The target was the gamma subunit of sarcosine oxidase from Alphaproteobacteria, or possibly one domain of it. The site in question was a mostly helical surface bordered by loops and strand residues.

Target sequence: MSYDVQIDRLGRVAVFDLKGTADAVGAWVKDILPAFPVRPNTRTEKNGVALCYIGRNHWLLRAARDAEERLEQRLKPTNCPADISIVRVSDTLTFFHVTGPDAADVMAIACPLDLHETVFPPDAVTYSEFFGLKALVTRCEGGFECAVEQSFGDMVADYLARATA

The binder was a 122-residue nanobody, numbered sequentially along its chain, which started as: QVQLQESGGGLVQAGGSLRLSCTTSGFIYIGYLLSWFRQAPGEEREFVGAILWVDGTTYYADSVKGRFTISRDNAKNTFYLQMNSLKTEDTAVYYCAAFARETIGTLNPAYWGQGTQVTVSS

Co-folded model of the target and the binder:
């Protein structure tokens, strides 16, 4: 019995860790960010750039690889004001897409979240677990996106391939 | 249902060795990922290593590579963590865990042991 699912491990994803109030961060970089999410554990998106509300005064910016250099130049992590912090963290995470009709069933193998849309809506983002590892979980087109520390990527990829065959 | 029980923890001096066992009271099948985690007081739980039951492939956290080895004994439904060249930083409660597909359309819980204390003294 096999799952009807597509598992993709993404190449490099542009990721920046942002700390500071929405006002302070916005004053520095407002032109290039989506609207700041107002509720914890939600995200907004504009022009392929997602802004995730992951903690008090703590945001994660996610974009495609081809935007990374432009975002670095605009965000100026090494020159930001003292009341905010911006760090490029792209190299620390690896991303998986789990998509297809059985995507939720595959996620359930490793993730304890209730992923039903009434509990985990389209704009949800939250830290949870994936095979006991700390993981950031969001929705994507047709399923879910899950990010784990880069060092776990090969193990997660191998298990998902074997568990879904 | 699967139950996991760790054994083999104890006190050991730095530089020493210790072997932990994780014994299951249930059927372990091809799709299982079997893992060791550890947690020191006040710290988040940390991945140590894992073995894929189907073919014996192993994975290790960078902090333990070259010092720790995971193996299995299919006949005894047991897998092991051999810890060599122990450091005081290895002091923690060690847990085994199993991640398995049960049935399509049902929740697939992780199975966790109760933990065994390893203390490494200088």
């Amino acid at each position: 019995m096999s799952y009807d699912v597509q598992i993709d491990r993404l190449g490099r994803v542009a990721v920046f860790d942002l700390k500071g109030t929405a006002d302070a961060v916005g004053a520095w970089v407002k032109d290039i960010l989506p609207a700041f999410p107002v509720r914890p554990n939600t995200r907004t998106e504009k022009n392929g750039v997602a802004l995730c509300y992951i903690g008090r005064n703590h945001w994660l910016l996610r974009a495609a690889r081809d935007a990374e250099e432009r975002l670095e130049q605009r965000l100026k992590p090494t020159n930001c004001p003292a009341d905010i912090s911006i760090v490029r963290v792209s190299d620390t995470l690896t991303f998986f897409h789990v998509t297809g009709p059985d995507a939720a069933d595959v996620m359930a193998i490793a993730c304890p979240l209730d992923l039903h849309e009434t509990v985990f809506p389209p704009d949800a983002v939250t830290y949870s677990e994936f095979f006991g590892l700390k993981a950031l979980v969001t929705r994507c087109e047709g399923g879910f996106e899950c990010a784990v520390e880069q060092s776990f990527g090969d193990m997660v990829a191998d298990y998902l391939a074997r568990a879904t065959a | 249902q699967v139950q996991l029980q760790e054994s083999g923890g104890g006190l050991v001096q730095a530089g020493g060795s210790l072997r932990l066992s994780c014994t299951t009271s249930g059927f372990i099948y091809i799709g299982y990922l079997l893992s060791w985690f550890r947690q020191a007081p006040g710290e988040e739980r940390e991945f140590v290593g894992a073995i894929l039951w189907v073919d014996g492939t192993t994975y290790y956290a960078d902090s333990v590579k070259g010092r720790f080895t995971i193996s299995r004994d299919n006949a005894k439904n047991t897998f092991y963590l051999q810890m060599n060249s122990l450091k005081t930083e290895d002091t923690a409660v060690y847990y085994c865990a199993a991640f398995a597909r049960e049935t399509i359309g049902t929740l697939n819980p992780a199975y966790w042991g109760q933990g065994t204390q390893v203390t490494v003294s200088s």

All structures and binding effects described here were inferred by computation, and none was measured. The starting design could not be placed on the target with confidence.

## Variant 1: Arg101Lys and Ile104Arg

The predicted effect of pairing Arg101Lys with Ile104Arg in the binder's CDR3 was negative. One swap kept a positive charge and the other added one, but without a reliable pose before or after, no contact explained the result.

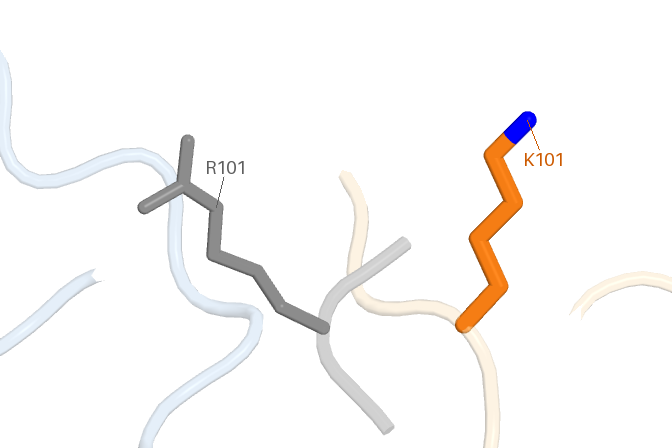
Arg101Lys, with the old binder laid onto the new pose, the old side chain gray and the new one orange; target residues, blue in close-ups, were too distant to draw. The close-ups each come from a single predicted structure, whose polar contacts are dashed; the text follows the consensus of the predictions, so the two can differ.

## Variant 2: Tyr59Ile

Tyr59Ile in CDR2 came out behind the starting design in the prediction. It traded an aromatic ring and its hydroxyl for a branched aliphatic side chain, and the binder's position remained uncertain.

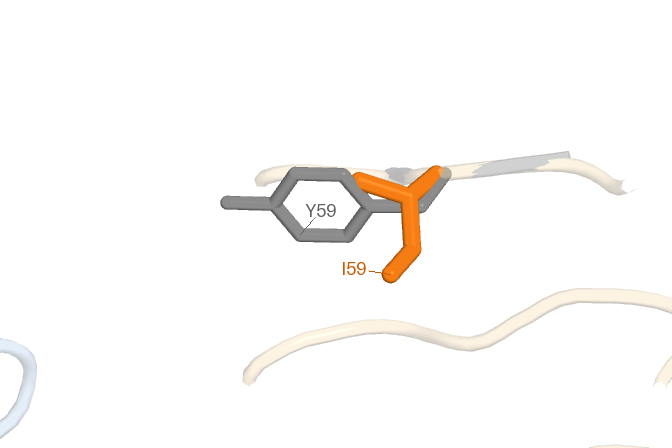
Tyr59Ile, with the old binder overlaid on the new pose and no target residue near enough to draw.

## Variant 3: Tyr59Lys and Phe99Gly

Together, Tyr59Lys in CDR2 and Phe99Gly in CDR3 had a negative predicted effect. Two aromatic rings went at once, and no dependable model showed whether either had touched the target.

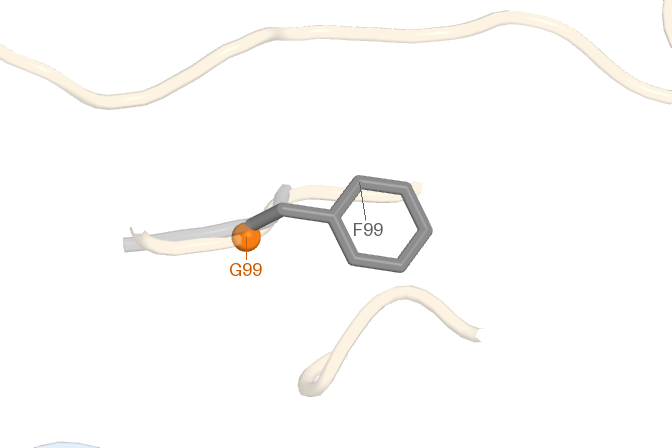
Phe99Gly, with the old binder overlaid on the new pose and no target residue in range.

## Variant 4: Ile104Arg

On its own, Ile104Arg came out behind the starting design in the prediction. Exchanging this hydrophobic CDR3 residue for a cation left the docking unresolved.

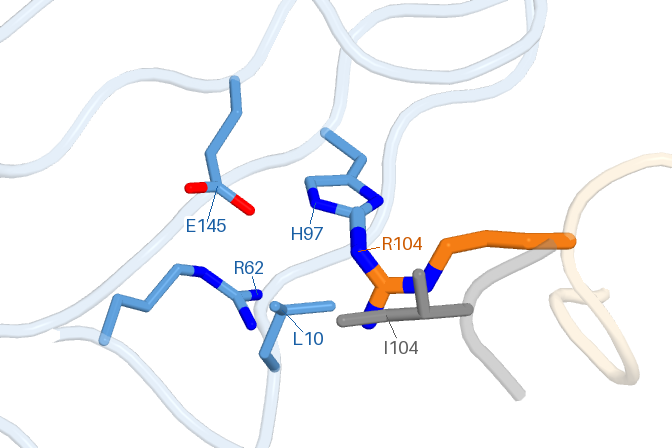
Ile104Arg, with the old binder overlaid on the new pose, near target Leu10, Arg62, His97 and Glu145.

## Variant 5: Gly31Arg

For Gly31Arg in CDR1, the predicted effect was negative. A long, charged residue replaced a flexible glycine, but there were no trustworthy contacts to interpret.

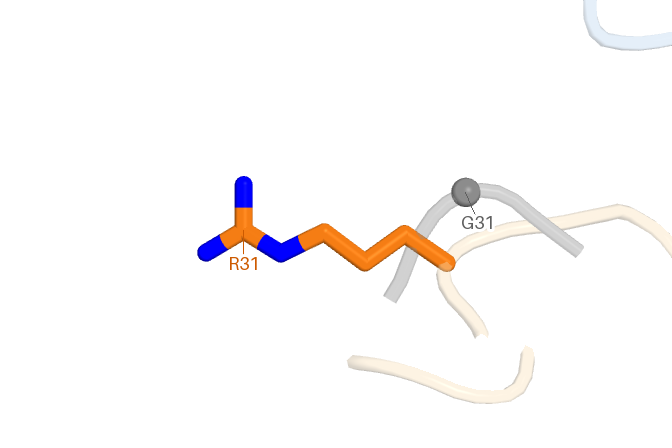
Gly31Arg, with the old binder overlaid on the new pose and no target residue close enough to show.

## Variant 6: Leu52Gln

Leu52Gln put the binder behind the starting design in the prediction. A polar amide in place of this CDR2 hydrocarbon produced no well-defined complex.

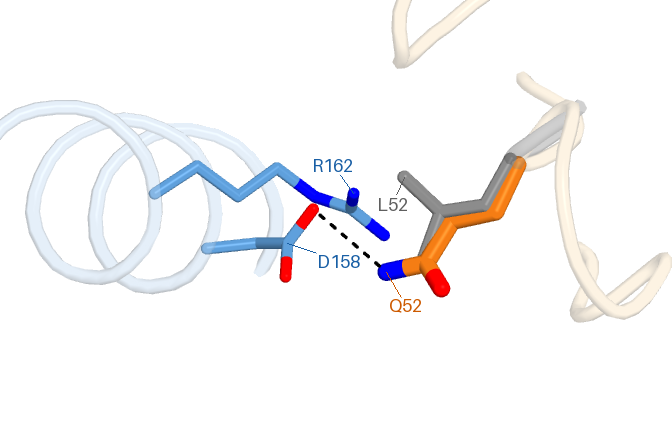
Leu52Gln, with the old binder overlaid on the new pose, near target Asp158 and Arg162.

## Variant 7: Ala100Tyr

The CDR3 swap Ala100Tyr had a negative predicted effect. It added considerable aromatic bulk, but the binder's placement stayed too doubtful to suggest a cause.

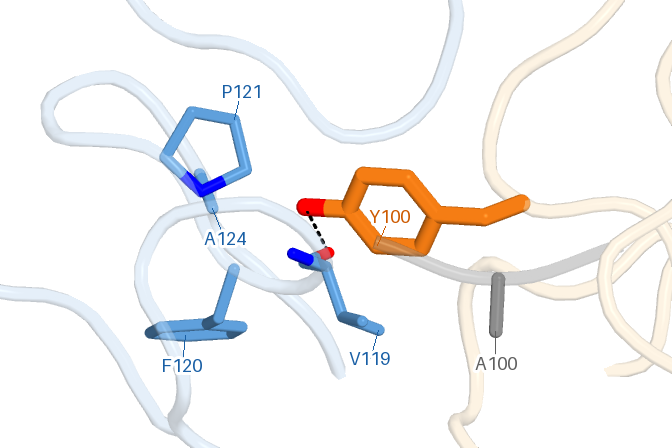
Ala100Tyr, with the old binder overlaid on the new pose, near target Val119, Phe120, Pro121 and Ala124.

## Variant 8: Asp55Ser

With Asp55Ser, the design came out behind in the prediction. CDR2 lost a negative charge and no clear binding mode emerged, so the starting sequence remained the best design so far.

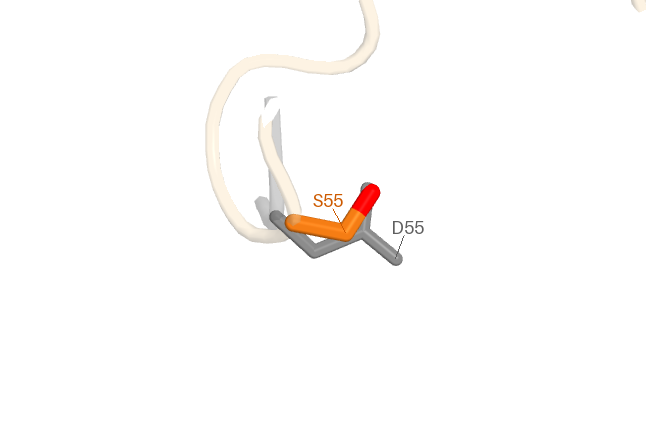
Asp55Ser, with the old binder overlaid on the new pose and no target residue near enough to draw.

## Variant 9: Leu52Phe

The predicted effect of Leu52Phe was strongly positive, and the variant became the best design so far. The binder now had a credible pose, in which Phe52 of CDR2 lay against target Asp158, Tyr159 and Arg162.

These residues spanned about one helical turn. A broad, flat ring can rest against both a tyrosine and the aliphatic stems of charged side chains, so phenylalanine probably covered this patch better than leucine or glutamine could.

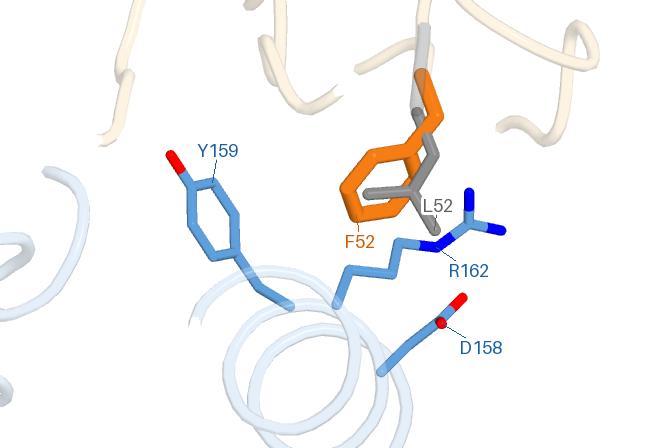
Leu52Phe beside target Asp158, Tyr159 and Arg162.

## Variant 10: Glu102Pro and Ile104Arg

Added to the Phe52 design, Glu102Pro and Ile104Arg came out ahead in the prediction, and both were carried forward. Neither original CDR3 residue had made a consistent contact. Binder Pro102 now nestled against target Ile109, Tyr159 and Ala163, a largely nonpolar group that plausibly suited its ring better than a carboxylate. Binder Arg104 hydrogen-bonded to the backbone of target Ser2, leaned on target Tyr3 and formed a salt bridge with target Asp102.

The pose also shifted. Binder Leu33, Phe37 and Glu44 met target Met155, Leu133 and Lys134, respectively, while binder Phe99 left target Gly132. Neither swap could be credited separately, since Ile104Arg had been tried alone only in the starting design, where it fell behind.

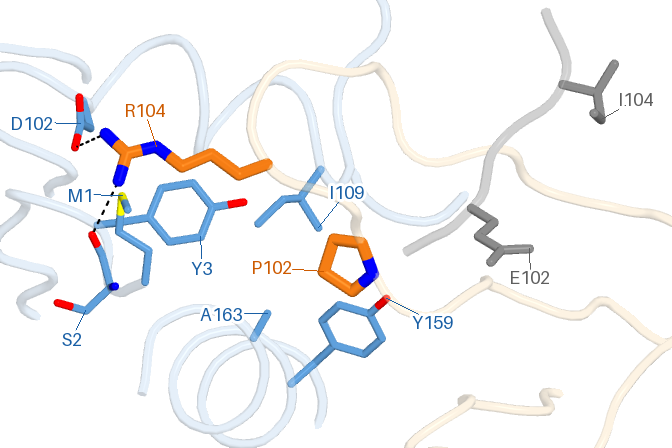
Ile104Arg and Glu102Pro, with the old binder overlaid on the new pose, among target residues including Ser2, Tyr3, Asp102, Ile109, Tyr159 and Ala163.

## Variant 11: Tyr59Asn

Tyr59Asn came out far behind the best design so far in the prediction. In CDR2, Tyr59 had rested on target Asp154, Met155 and Asp158 and hydrogen-bonded to that last aspartate. After the swap, the binder could no longer be placed reliably. Asparagine can also form hydrogen bonds, but it probably lacked the reach and packing surface of the ring.

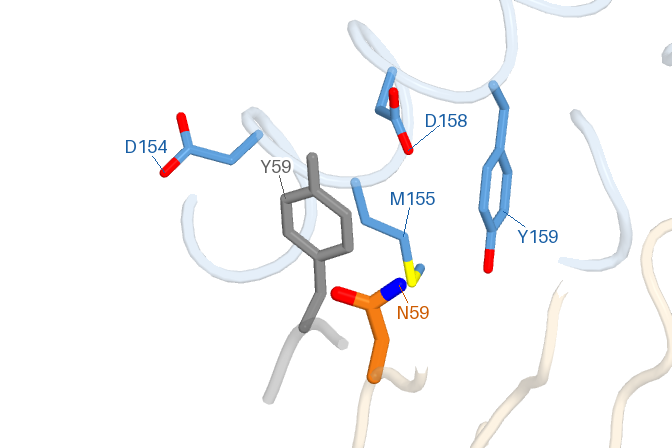
Tyr59Asn beside target Asp154, Met155, Asp158 and Tyr159.

## Variant 12: Phe52Glu

Phe52Glu had a strongly negative predicted effect and was dropped. The ring that had covered target Asp158, Tyr159 and Arg162 was gone, and so was any convincing pose. Glutamate might in principle have paired with the arginine, but lost packing and repulsion from the aspartate likely mattered more.

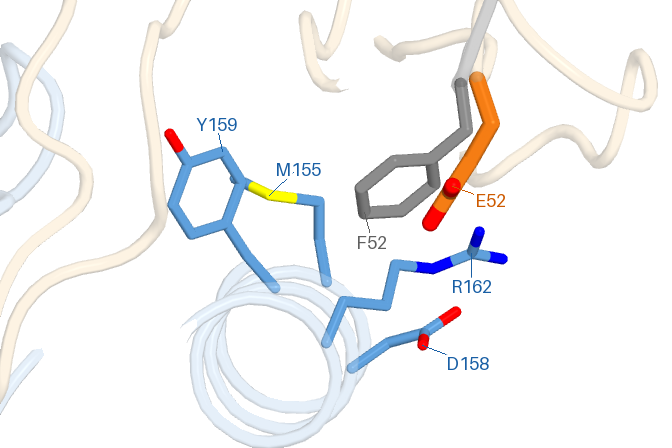
Phe52Glu, with the variant laid onto the earlier design's pose, near target Met155, Asp158, Tyr159 and Arg162.

## Variant 13: Pro102Phe and Asn108Met

The CDR3 pair Pro102Phe and Asn108Met came out behind in the prediction, and neither was kept. Binder Pro102 had fitted against target Ile109, Tyr159 and Ala163, whereas phenylalanine only grazed target Tyr3. Binder Asn108 had hydrogen-bonded to the backbone of target Ile109, which methionine merely brushed. The contacts of binder Leu33, Phe37 and Glu44 with target Met155, Leu133 and Lys134 disappeared too.

Larger hydrophobic side chains thus made less contact here. Losing proline's compact shape, asparagine's amide or both may have been responsible.

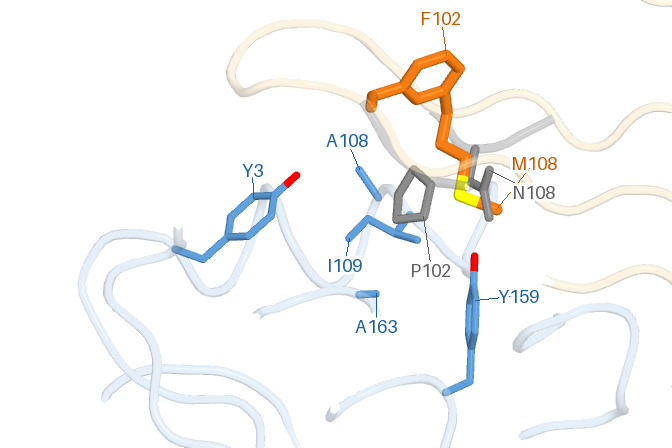
Pro102Phe and Asn108Met with target Tyr3, Ala108, Ile109, Tyr159 and Ala163.

## Variant 14: Pro109Gly

The predicted effect of Pro109Gly was positive, and the swap joined the best design so far. In CDR3, Pro109 had had no lasting contact, but glycine formed a backbone-to-backbone hydrogen bond with target Ala108. Glycine is flexible and has the backbone NH that proline lacks, and either feature could have allowed this bond.

Elsewhere, the backbone of binder Phe99 gained a hydrogen bond to target Tyr159, and binder Arg101 both pressed against and hydrogen-bonded to target Tyr3. Binder Leu33, Phe37 and Glu44 parted from target Met155, Leu133 and Lys134, as in the previous variant, which suggested that those contacts were dispensable.

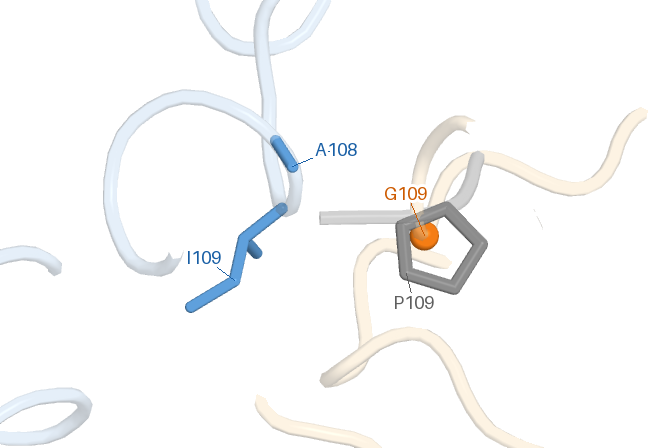
Pro109Gly, with the old binder overlaid on the new pose, beside target Ala108 and Ile109.

## Variant 15: Phe52Leu

Restoring the original residue with Phe52Leu left the variant behind the best design so far in the prediction. Leucine still reached target Tyr159 and Arg162 but missed Asp158. In CDR1, Tyr32 lost its packing against target Tyr159 and Ala163, although the backbone of binder Gly31 gained a hydrogen bond to target Tyr159. In this background leucine supported a pose, but apparently covered less of the helix than phenylalanine.

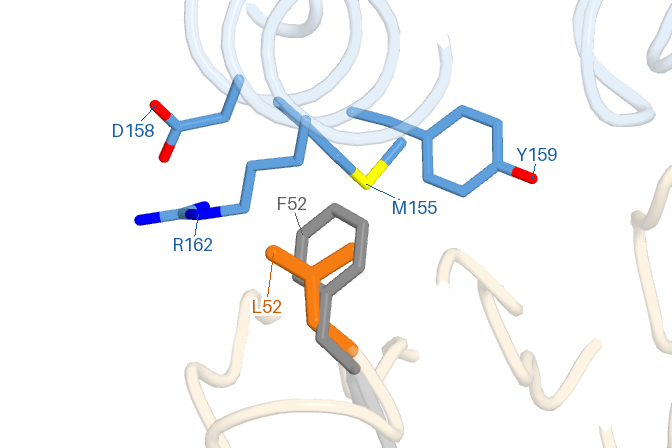
Phe52Leu beside target Met155, Asp158, Tyr159 and Arg162.

## The resulting design

The overall best was variant 14, carrying Leu52Phe, Glu102Pro, Ile104Arg and Pro109Gly. It came out far ahead of the start in the prediction, with moderate confidence in its modelled interface.

Final sequence: QVQLQESGGGLVQAGGSLRLSCTTSGFIYIGYLLSWFRQAPGEEREFVGAIFWVDGTTYYADSVKGRFTISRDNAKNTFYLQMNSLKTEDTAVYYCAAFARPTRGTLNGAYWGQGTQVTVSS

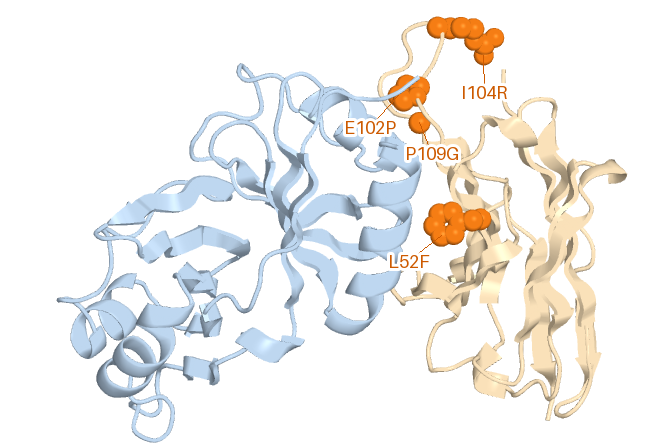
The whole final complex, with the target pale blue, the binder pale orange and the side chains that differed from the start as orange spheres.

## What the predictions favored

Above all, the predictions favored aromatic CDR2 residues against the target helix bearing Met155, Asp158, Tyr159 and Arg162: phenylalanine at binder position 52 for packing, and tyrosine at 59 for packing plus a hydrogen bond. Beside them, binder Asp55 and Thr57 held target Arg162 through a salt bridge and a hydrogen bond.

In CDR3, they favored compact Pro102 against target Ala108 and Ile109, and Gly109 for backbone pairing. Binder Arg104 arrived with Pro102 but was not among the final contacts, so its own value remained uncertain. Binder Tyr32, Leu33 and Phe99 surrounded target Tyr159, and binder Arg101 engaged target Tyr3. The framework added contacts that no swap tested: Phe37 and Trp112 on target Gly132, Phe47 on target Leu133, Phe152 and Met155, and Arg45 paired with target Glu129.

The predictions argued against smaller, polar or acidic residues at binder position 52, against giving up the tyrosine at 59 or keeping proline at 109, and against placing bulky hydrophobic side chains at 102 and 108 together.